# Side-chain replacements in a nanobody directed against Shewanella FliT

The target was Shewanella FliT, the flagellar biosynthesis chaperone for FliD. The site lay mainly on its helices, with an edge near the C-terminus. All structures and binding outcomes here were computational predictions, never measured in an assay.

Target sequence: MSELDSINQLIINLFSEIESIPAENEKSDNLVSNLHELFQKRQLFIEKIINNELSVDEKALREQIDLTNQFSNRAQAISQNRKDLLSIGKSNKRKIQVYKTIDSDR

Starting nanobody: EVQLVESGGGLVQPGGSLRLSCAASGRFFFAYSMAWFRQAPGQEREFVAGINWNGDNTLYADSVRGRFTNSRDNSKNTLYLQMNSLRAEDTAVYYCAAVPVGFFGEIPDPSNYNYWGQGTLVTVSS

In silico complex, binder last:
Amino acid sequence: MSELDSINQLIINLFSEIESIPAENEKSDNLVSNLHELFQKRQLFIEKIINNELSVDEKALREQIDLTNQFSNRAQAISQNRKDLLSIGKSNKRKIQVYKTIDSDR
Amino acid sequence: EVQLVESGGGLVQPGGSLRLSCAASGRFFFAYSMAWFRQAPGQEREFVAGINWNGDNTLYADSVRGRFTNSRDNSKNTLYLQMNSLRAEDTAVYYCAAVPVGFFGEIPDPSNYNYWGQGTLVTVSS
């Protein structure tokens, strides 16, 4: 779906921006919040496909699932980096939602 | 939407084994992450095991790690829980649960799962 492709590109761009700045940067919290919103939008889209509310062939769905796994791994790395900073007591103002799926939890 | 039906529960002695099955109906079973939860009388529903969409990765509650094996067969639309070395504290109604693949929420949190079976009772009696 072209709409889903646009969401995916926005997510990729946000990942790059978040990774390019220190976790302590105050802008980082806003970027992570925007990433959460895009993940939620993306998830609703995938659920519409699975529930037959949008027509997509099986190959395209499998590609989106693989991409979900890639996004989850990348988000987990960001989340872990922020947890490390919080554990050393530098800043309690940064709130990091833990991105955990069965695919990425170690 | 997927419908889930568990089977394989029963009465077993401590140290025994059971294999639970969760048969799924509906399209795109491969697009769901799956989990087993259990609920003993008077207790909250607790996480047992989770498995990713293609079966490559599993997560276990500490209380069952090394004794239970979670697996799936996407060609048969079925999730399995092999339970070995059963203990009295494993007595519970076992539920399978499903959520479309994504990276929201905590895997052990039952509120993140959209679809649930009716449950199958496992009794471990000494």

Numbering ran sequentially along each chain, without an antibody scheme. Initially, the binder's CDR1 loop lay against target Ile50, Leu61 and Ile65, CDR2 reached Ile65 and the C-terminal tail, and CDR3 covered Phe39, Gln43 and Glu47. Each step applied replacements to the best design so far, termed the template.

## p.Asn52Leu

The predicted consequence of p.Asn52Leu in CDR2 was preserved binding. The asparagine had touched target Ile102 and hydrogen-bonded to Asp103. Leucine, unable to make that bond, met target Tyr99 as the binder repositioned, while binder Trp53 gained a hydrogen bond to target Asn69. These exchanges apparently balanced, and the template was kept.

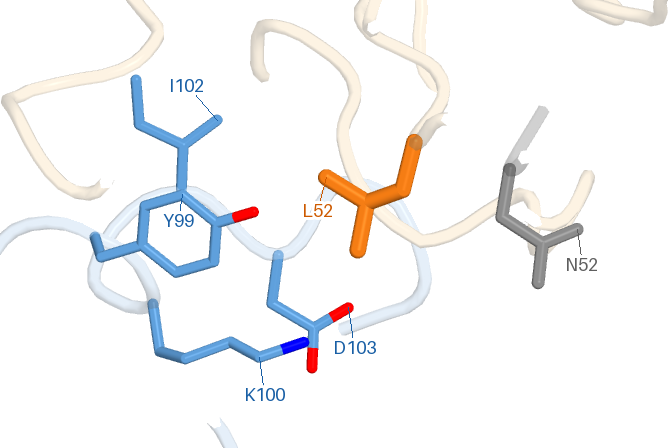
The p.Asn52Leu site, old side chain gray and new orange, with target Tyr99, Ile102 and Asp103 in blue. Throughout, dashed lines are the polar contacts of just the one model drawn; the text follows the consensus of the predictions, so the two can differ.

## p.Pro100Ile

Carrying p.Pro100Ile in CDR3, the nanobody was predicted to be a stronger binder than the template, and it became the new template. Like proline, isoleucine rested against target Glu47 and Ile50 and made a backbone hydrogen bond to Gln43. Elsewhere, binder Phe28 reached target Val56 and binder Val101 reached Thr68, although other CDR1 contacts lapsed. The branched hydrocarbon may have fitted better beside Ile50, or releasing proline's ring constraint may have relaxed the loop.

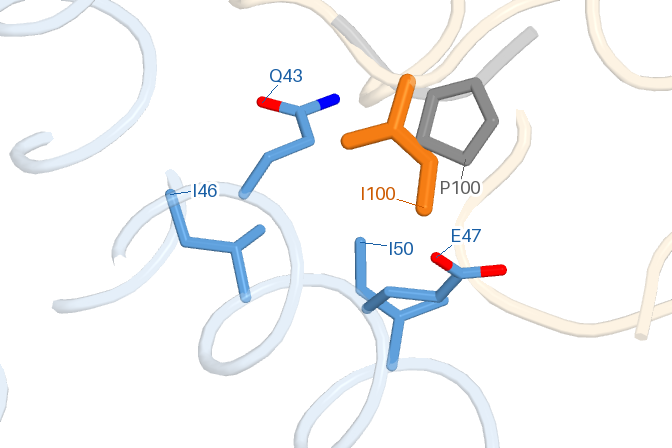
The p.Pro100Ile site with target Gln43, Glu47 and Ile50.

## p.Asn57Arg

The modelled complex with the CDR2 variant p.Asn57Arg bound about as tightly as the template's. Asparagine had contacted target Ile102 and hydrogen-bonded to Arg106; in an altered orientation, the longer arginine bonded to Asn73 instead. This apparently even trade was not retained.

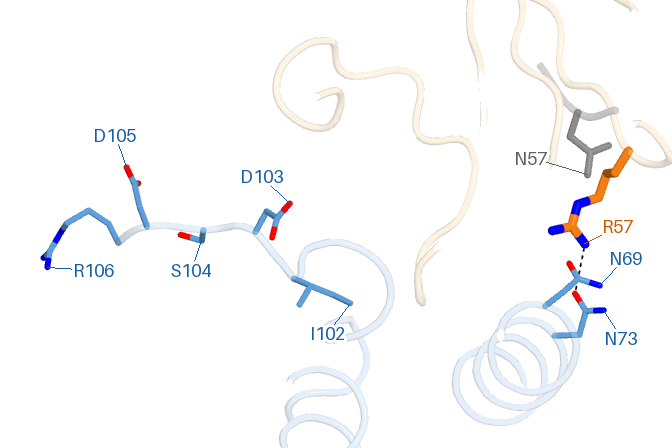
The p.Asn57Arg site with target Asn73, Ile102 and Arg106.

## p.Asn57Thr and p.Val101Leu

With p.Asn57Thr and p.Val101Leu, the target was expected to be held about equally tightly. Threonine made no lasting contact. In CDR3, valine had lain against target Ile65 and Thr68, whereas the longer leucine met Ile46, Gln64 and Ile65 as the binder moved. Its reach may have offset the lost tail contacts, and the template stood.

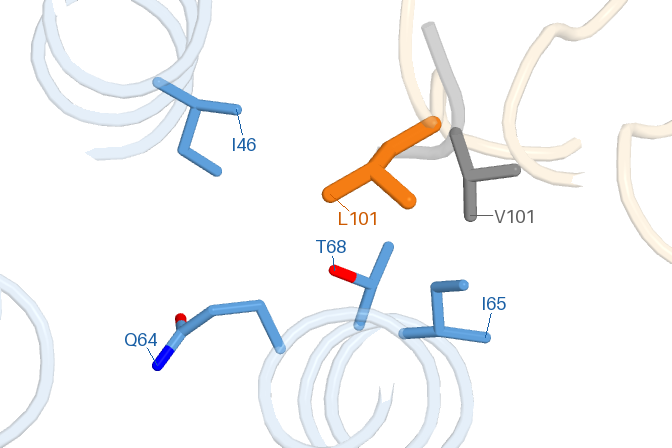
The p.Val101Leu site with target Ile46, Gln64, Ile65 and Thr68.

## p.Gly102Ser and p.Pro108Trp

The computed consequence of p.Gly102Ser and p.Pro108Trp, both in CDR3, was preserved binding. Serine, like glycine, only grazed target Gln43 and Thr68, and neither residue at binder position 108 engaged the target steadily. The added bulk apparently found little to bury, and neither replacement was kept.

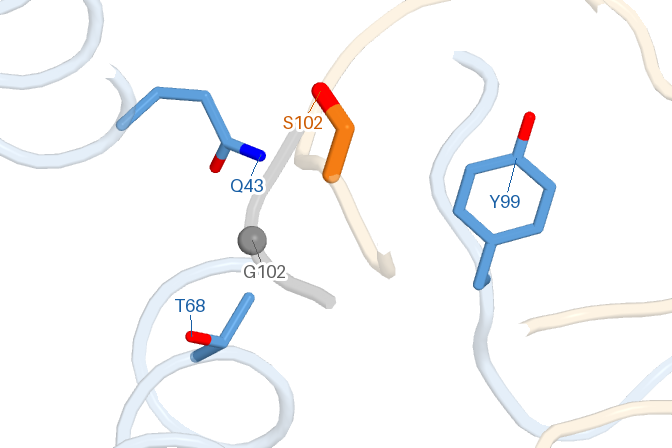
The p.Gly102Ser site with target Gln43, Thr68 and Tyr99.

## p.Phe30Met and p.Ile100Tyr

Carrying p.Phe30Met and p.Ile100Tyr, the nanobody was predicted to be a far weaker binder and was discarded. Binder Phe30, in CDR1, had lain among target Glu58, Leu61, Arg62 and Ile65. The variant could not be placed reliably, so new contacts were unknown. Flexible methionine may have replaced the flat ring poorly, or tyrosine may have crowded target Ile50.

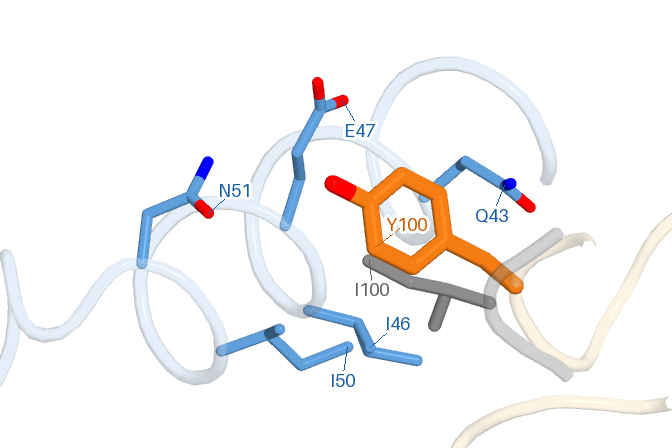
The p.Ile100Tyr site with target Gln43, Glu47 and Ile50.

## p.Asn57Lys

The p.Asn57Lys complex was computed to bind about as tightly as the template's, which was kept. Lysine gave up the contacts with target Ile102 and Arg106 and merely brushed Asn73 and Gln76 in a shifted arrangement. Those tail contacts again seemed dispensable.

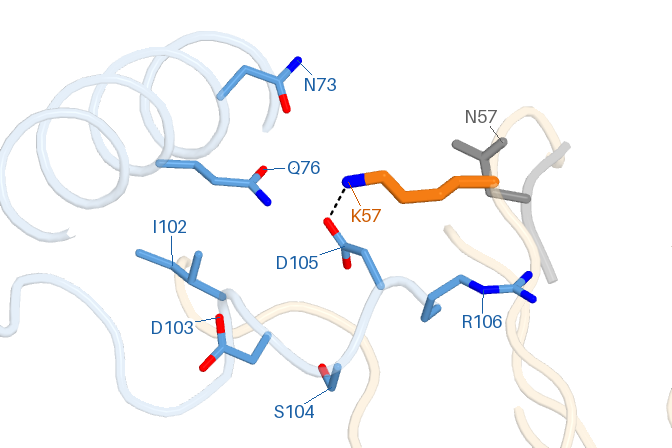
The p.Asn57Lys site with target Asn73, Gln76, Ile102 and Arg106.

## p.Phe30Lys and p.Tyr32Trp

With p.Phe30Lys and p.Tyr32Trp in CDR1, the target was expected to be held far more weakly, and the pair was rejected. No dependable binding geometry emerged. Lysine would have brought a positive charge near target Leu61, Ile65 and Arg62, while tryptophan enlarged a residue that had only skimmed Ile50 and Asn51. Either could have contributed.

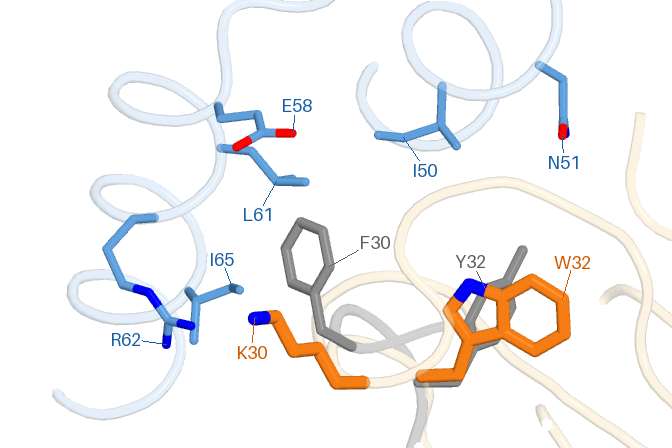
The p.Phe30Lys and p.Tyr32Trp sites with target Ile50, Leu61, Arg62 and Ile65.

## p.Phe28Tyr and p.Asn57Arg

The predicted consequence of p.Phe28Tyr with p.Asn57Arg was preserved binding, leaving the template unchanged. The CDR1 tyrosine kept the ring's contacts with target Ile50 and Leu61 but lost Val56, and arginine only brushed Gln76 and Asp103. As the binder moved, its Arg27 hydrogen-bonded to target Asn52, and its Val101 backbone to Gln43. The added hydroxyl thus appeared tolerated.

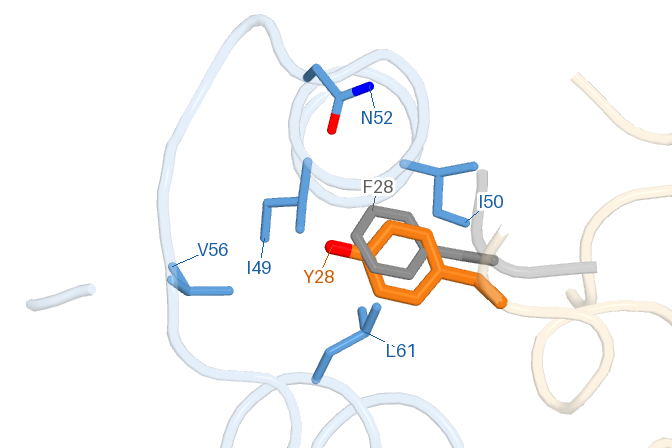
The p.Phe28Tyr site with target Ile50, Val56 and Leu61.

## p.Phe30Leu and p.Asn57Tyr

Carrying p.Phe30Leu and p.Asn57Tyr, the nanobody was predicted to be a weaker binder and was set aside. Its placement was too uncertain to assign contacts. Because binder position 57 had accepted several side chains, loss of the ring beside target Leu61 was the likelier cause, although it was not isolated here.

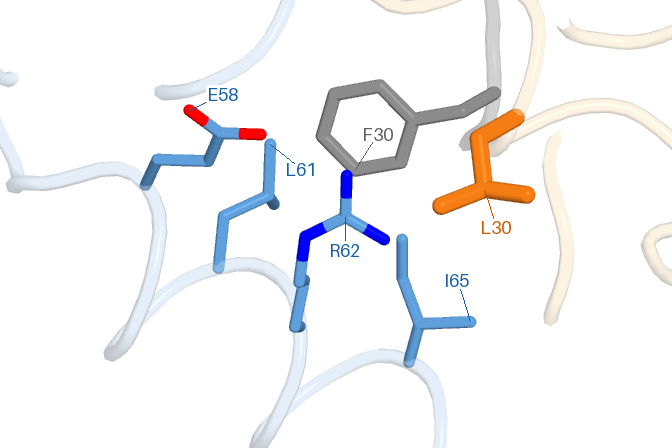
The p.Phe30Leu site with target Glu58, Leu61, Arg62 and Ile65.

## p.Glu106Leu

The modelled complex with the CDR3 variant p.Glu106Leu bound about as tightly as the template's. Glutamate had rested on target Tyr99, whereas leucine found no steady partner. The binder resettled, with the backbone of its Phe103 and Gly105 hydrogen-bonding to target Ser72, perhaps in compensation. The replacement was not kept.

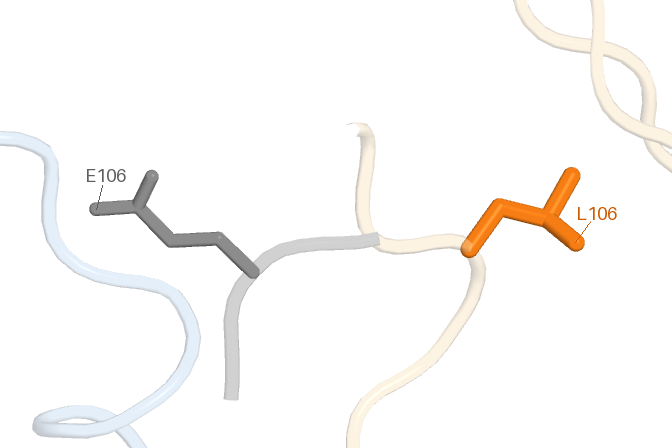
The p.Glu106Leu site, with the old binder overlaid on the new pose and no target residue near enough to draw.

## p.Ile100Arg and p.Val101Ser

With p.Ile100Arg and p.Val101Ser, the target was expected to be held far more weakly, and the template stood. No reliable complex was obtained. Both replacements put polar groups where hydrocarbon had covered target Ile50 and Ile65, which plausibly outweighed any attraction between arginine and target Glu47.

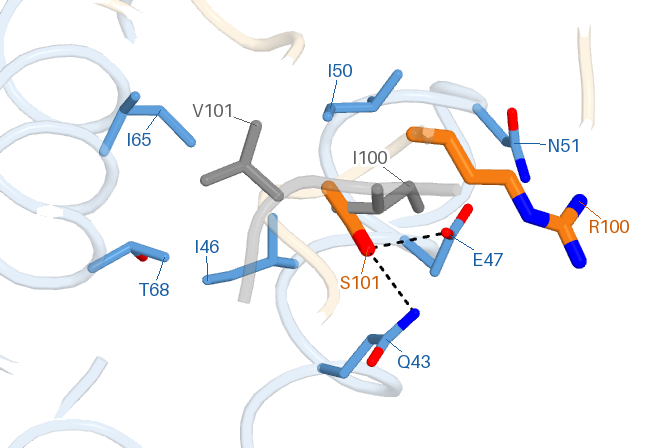
The p.Ile100Arg and p.Val101Ser sites with target Glu47, Ile50, Ile65 and Thr68.

## p.Phe28Tyr and p.Trp53Tyr

The computed consequence of p.Phe28Tyr with p.Trp53Tyr was greatly strengthened binding, and both entered the template. Binder Tyr28 again lay against target Ile50 and Leu61. In CDR2, tryptophan had contacted only target Ile65; in the adjusted orientation, tyrosine also met Asp66 and Asn69 and hydrogen-bonded to Asp66. A ring bearing a hydroxyl suited this boundary between nonpolar and polar surface. Since p.Phe28Tyr had been neutral in another pairing, Tyr53 was the likelier contributor, though it was never tried alone.

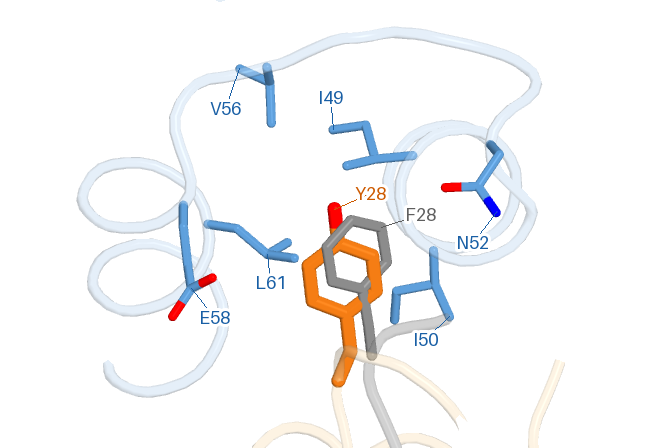
The p.Phe28Tyr site with target Ile50, Val56 and Leu61.

## p.Tyr32Pro and p.Ile107Met

Carrying p.Tyr32Pro and p.Ile107Met, the nanobody was predicted to be a far weaker binder and was dropped, with no trustworthy placement. Binder Tyr32 had only grazed target Ile50, and binder Ile107 in CDR3 had lacked a steady partner, so contacts did not explain the loss. Proline may have distorted the CDR1 backbone.

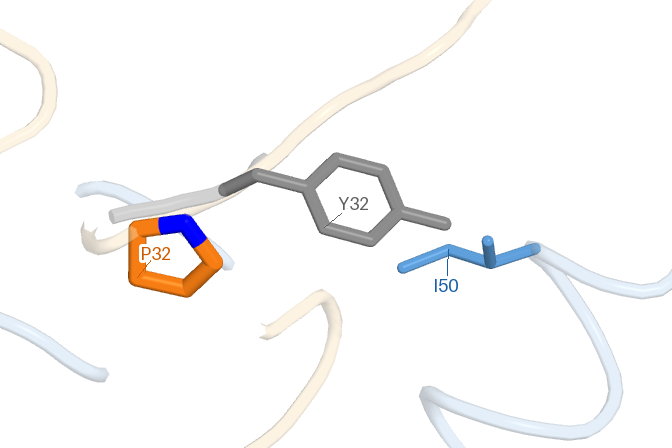
The p.Tyr32Pro site near target Ile50, with the variant overlaid on the earlier design's pose.

## p.Val101Thr and p.Phe103Ile

The complex with p.Val101Thr and p.Phe103Ile was predicted to bind more tightly, and this variant became the template. Threonine kept the backbone hydrogen bond to target Gln43 but lost valine's contacts with Ile65, Thr68 and Asn69. Binder Phe103 had made no lasting contact, whereas isoleucine settled against target Phe39, Phe71 and Ser72, with a backbone hydrogen bond to Ser72. Binder Phe104 also reached target His36. The compact branched side chain may have fitted this aromatic patch better, although the replacements were not separated.

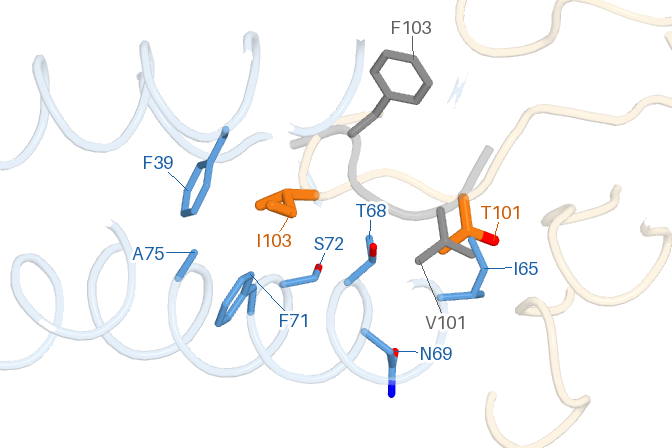
The p.Val101Thr and p.Phe103Ile sites with target Phe39, Thr68, Phe71 and Ser72.

## p.Asn52Gly and p.Ile103Phe

With p.Asn52Gly and p.Ile103Phe, the target was expected to be held more weakly, so the template was retained. Glycine lost the asparagine's marginal contact with target Asn69. In a shifted complex, the restored phenylalanine touched target Phe39 and Ser72 but lacked the Phe71 contact and the backbone bond. This supported a role for binder Ile103, though glycine might also have loosened CDR2.

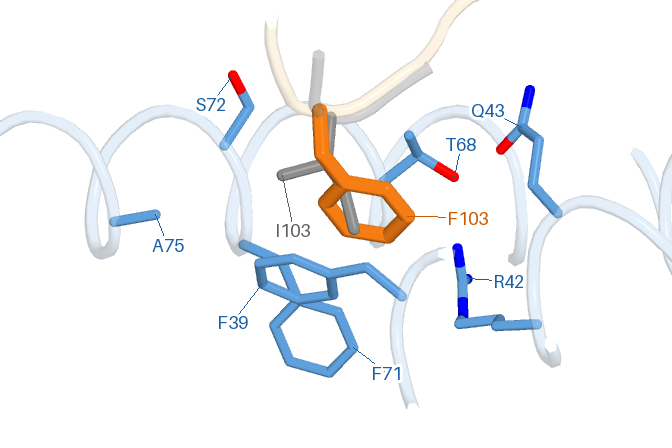
The p.Ile103Phe site with target Phe39, Phe71 and Ser72.

## p.Ile107Pro

The modelled consequence of p.Ile107Pro was preserved binding, and it was not adopted. Isoleucine had only skimmed target Ile102, and proline made no steady contact as the binder shifted. This CDR3 position therefore seemed peripheral.

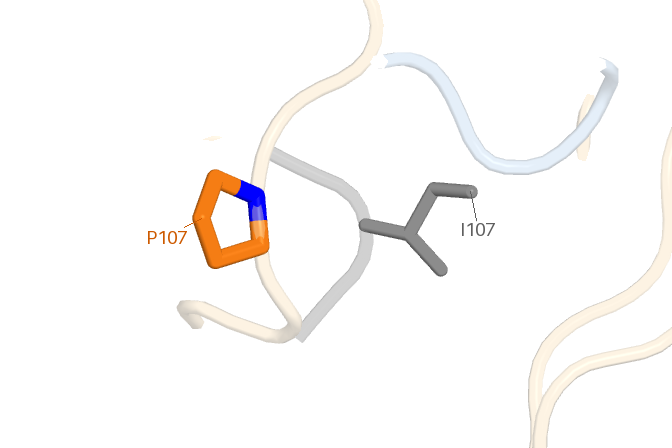
The p.Ile107Pro site, with the old binder overlaid on the new pose and no target residue near enough to draw.

## p.Ile100Val and p.Gly102Asp

Carrying p.Ile100Val and p.Gly102Asp, the nanobody was predicted to bind much like the template, which remained. Valine kept the contacts with target Glu47 and Ile50. Where glycine had made only glancing contact, aspartate met target Gln43 and formed a salt bridge with Lys93. The cost of desolvating those charges, or binder Tyr53 losing its packing against target Asp66 as the complex rearranged, may have cancelled any benefit.

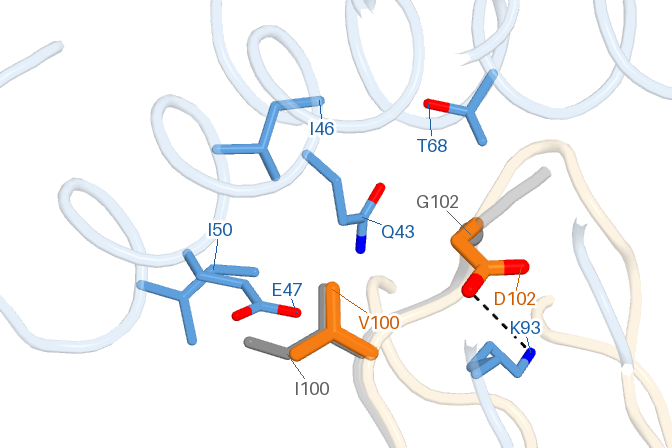
The p.Ile100Val and p.Gly102Asp sites with target Gln43, Glu47, Ile50 and Lys93, the old binder overlaid on the new pose.

## p.Phe30Leu

The p.Phe30Leu complex was computed to bind far less tightly than the template's, and the replacement was rejected. Phenylalanine had lain against target Glu58, Leu61 and Arg62; leucine kept Glu58 and Arg62 but exchanged Leu61 for Ile65. Made alone, this change indicated that hydrophobicity was insufficient and that the broad, flat ring probably mattered, consistent with every earlier variant at this position.

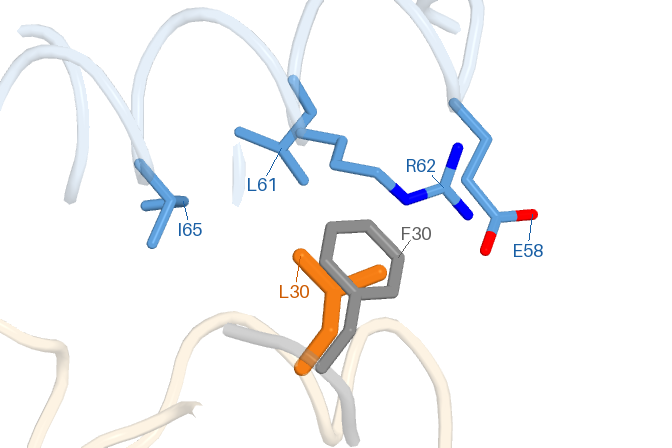
The p.Phe30Leu site with target Glu58, Leu61, Arg62 and Ile65.

## The resulting design and the target's preferences

The best design carried p.Phe28Tyr, p.Trp53Tyr, p.Pro100Ile, p.Val101Thr and p.Phe103Ile. It had a confidently modelled interface and was predicted to bind far better than the starting nanobody.

Final nanobody: EVQLVESGGGLVQPGGSLRLSCAASGRYFFAYSMAWFRQAPGQEREFVAGINYNGDNTLYADSVRGRFTNSRDNSKNTLYLQMNSLRAEDTAVYYCAAVITGIFGEIPDPSNYNYWGQGTLVTVSS

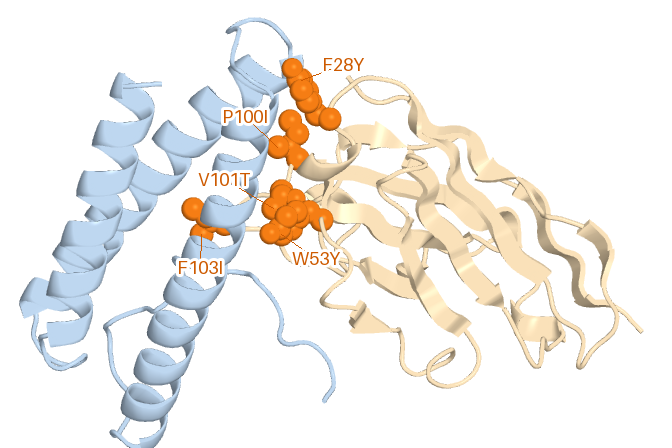
The whole final complex, target pale blue and binder pale orange, with side chains differing from the start as orange spheres.

The predictions favored aromatic rings along the target's helices: binder Phe30 against target Glu58, Leu61 and Arg62, tyrosine or phenylalanine at binder position 28 against Ile50 and Leu61, and binder Tyr53 hydrogen-bonding to Asp66. In CDR3 they favored compact, branched side chains, with binder Ile100 against target Glu47 and Ile50, and binder Ile103 against Phe39 and Phe71. Backbone hydrogen bonds from binder positions 101 and 103 to target Gln43 and Ser72 accompanied this packing, as did binder Phe104 against His36 and Phe39.

The predictions argued most clearly against replacing binder Phe30. Tyrosine or arginine at binder position 100, and tryptophan or proline at position 32, were also disfavored, though only in paired replacements. Single changes at binder positions 52, 57, 106 and 107, near the target's tail, brought no predicted gain, suggesting that close fit to the helices mattered more.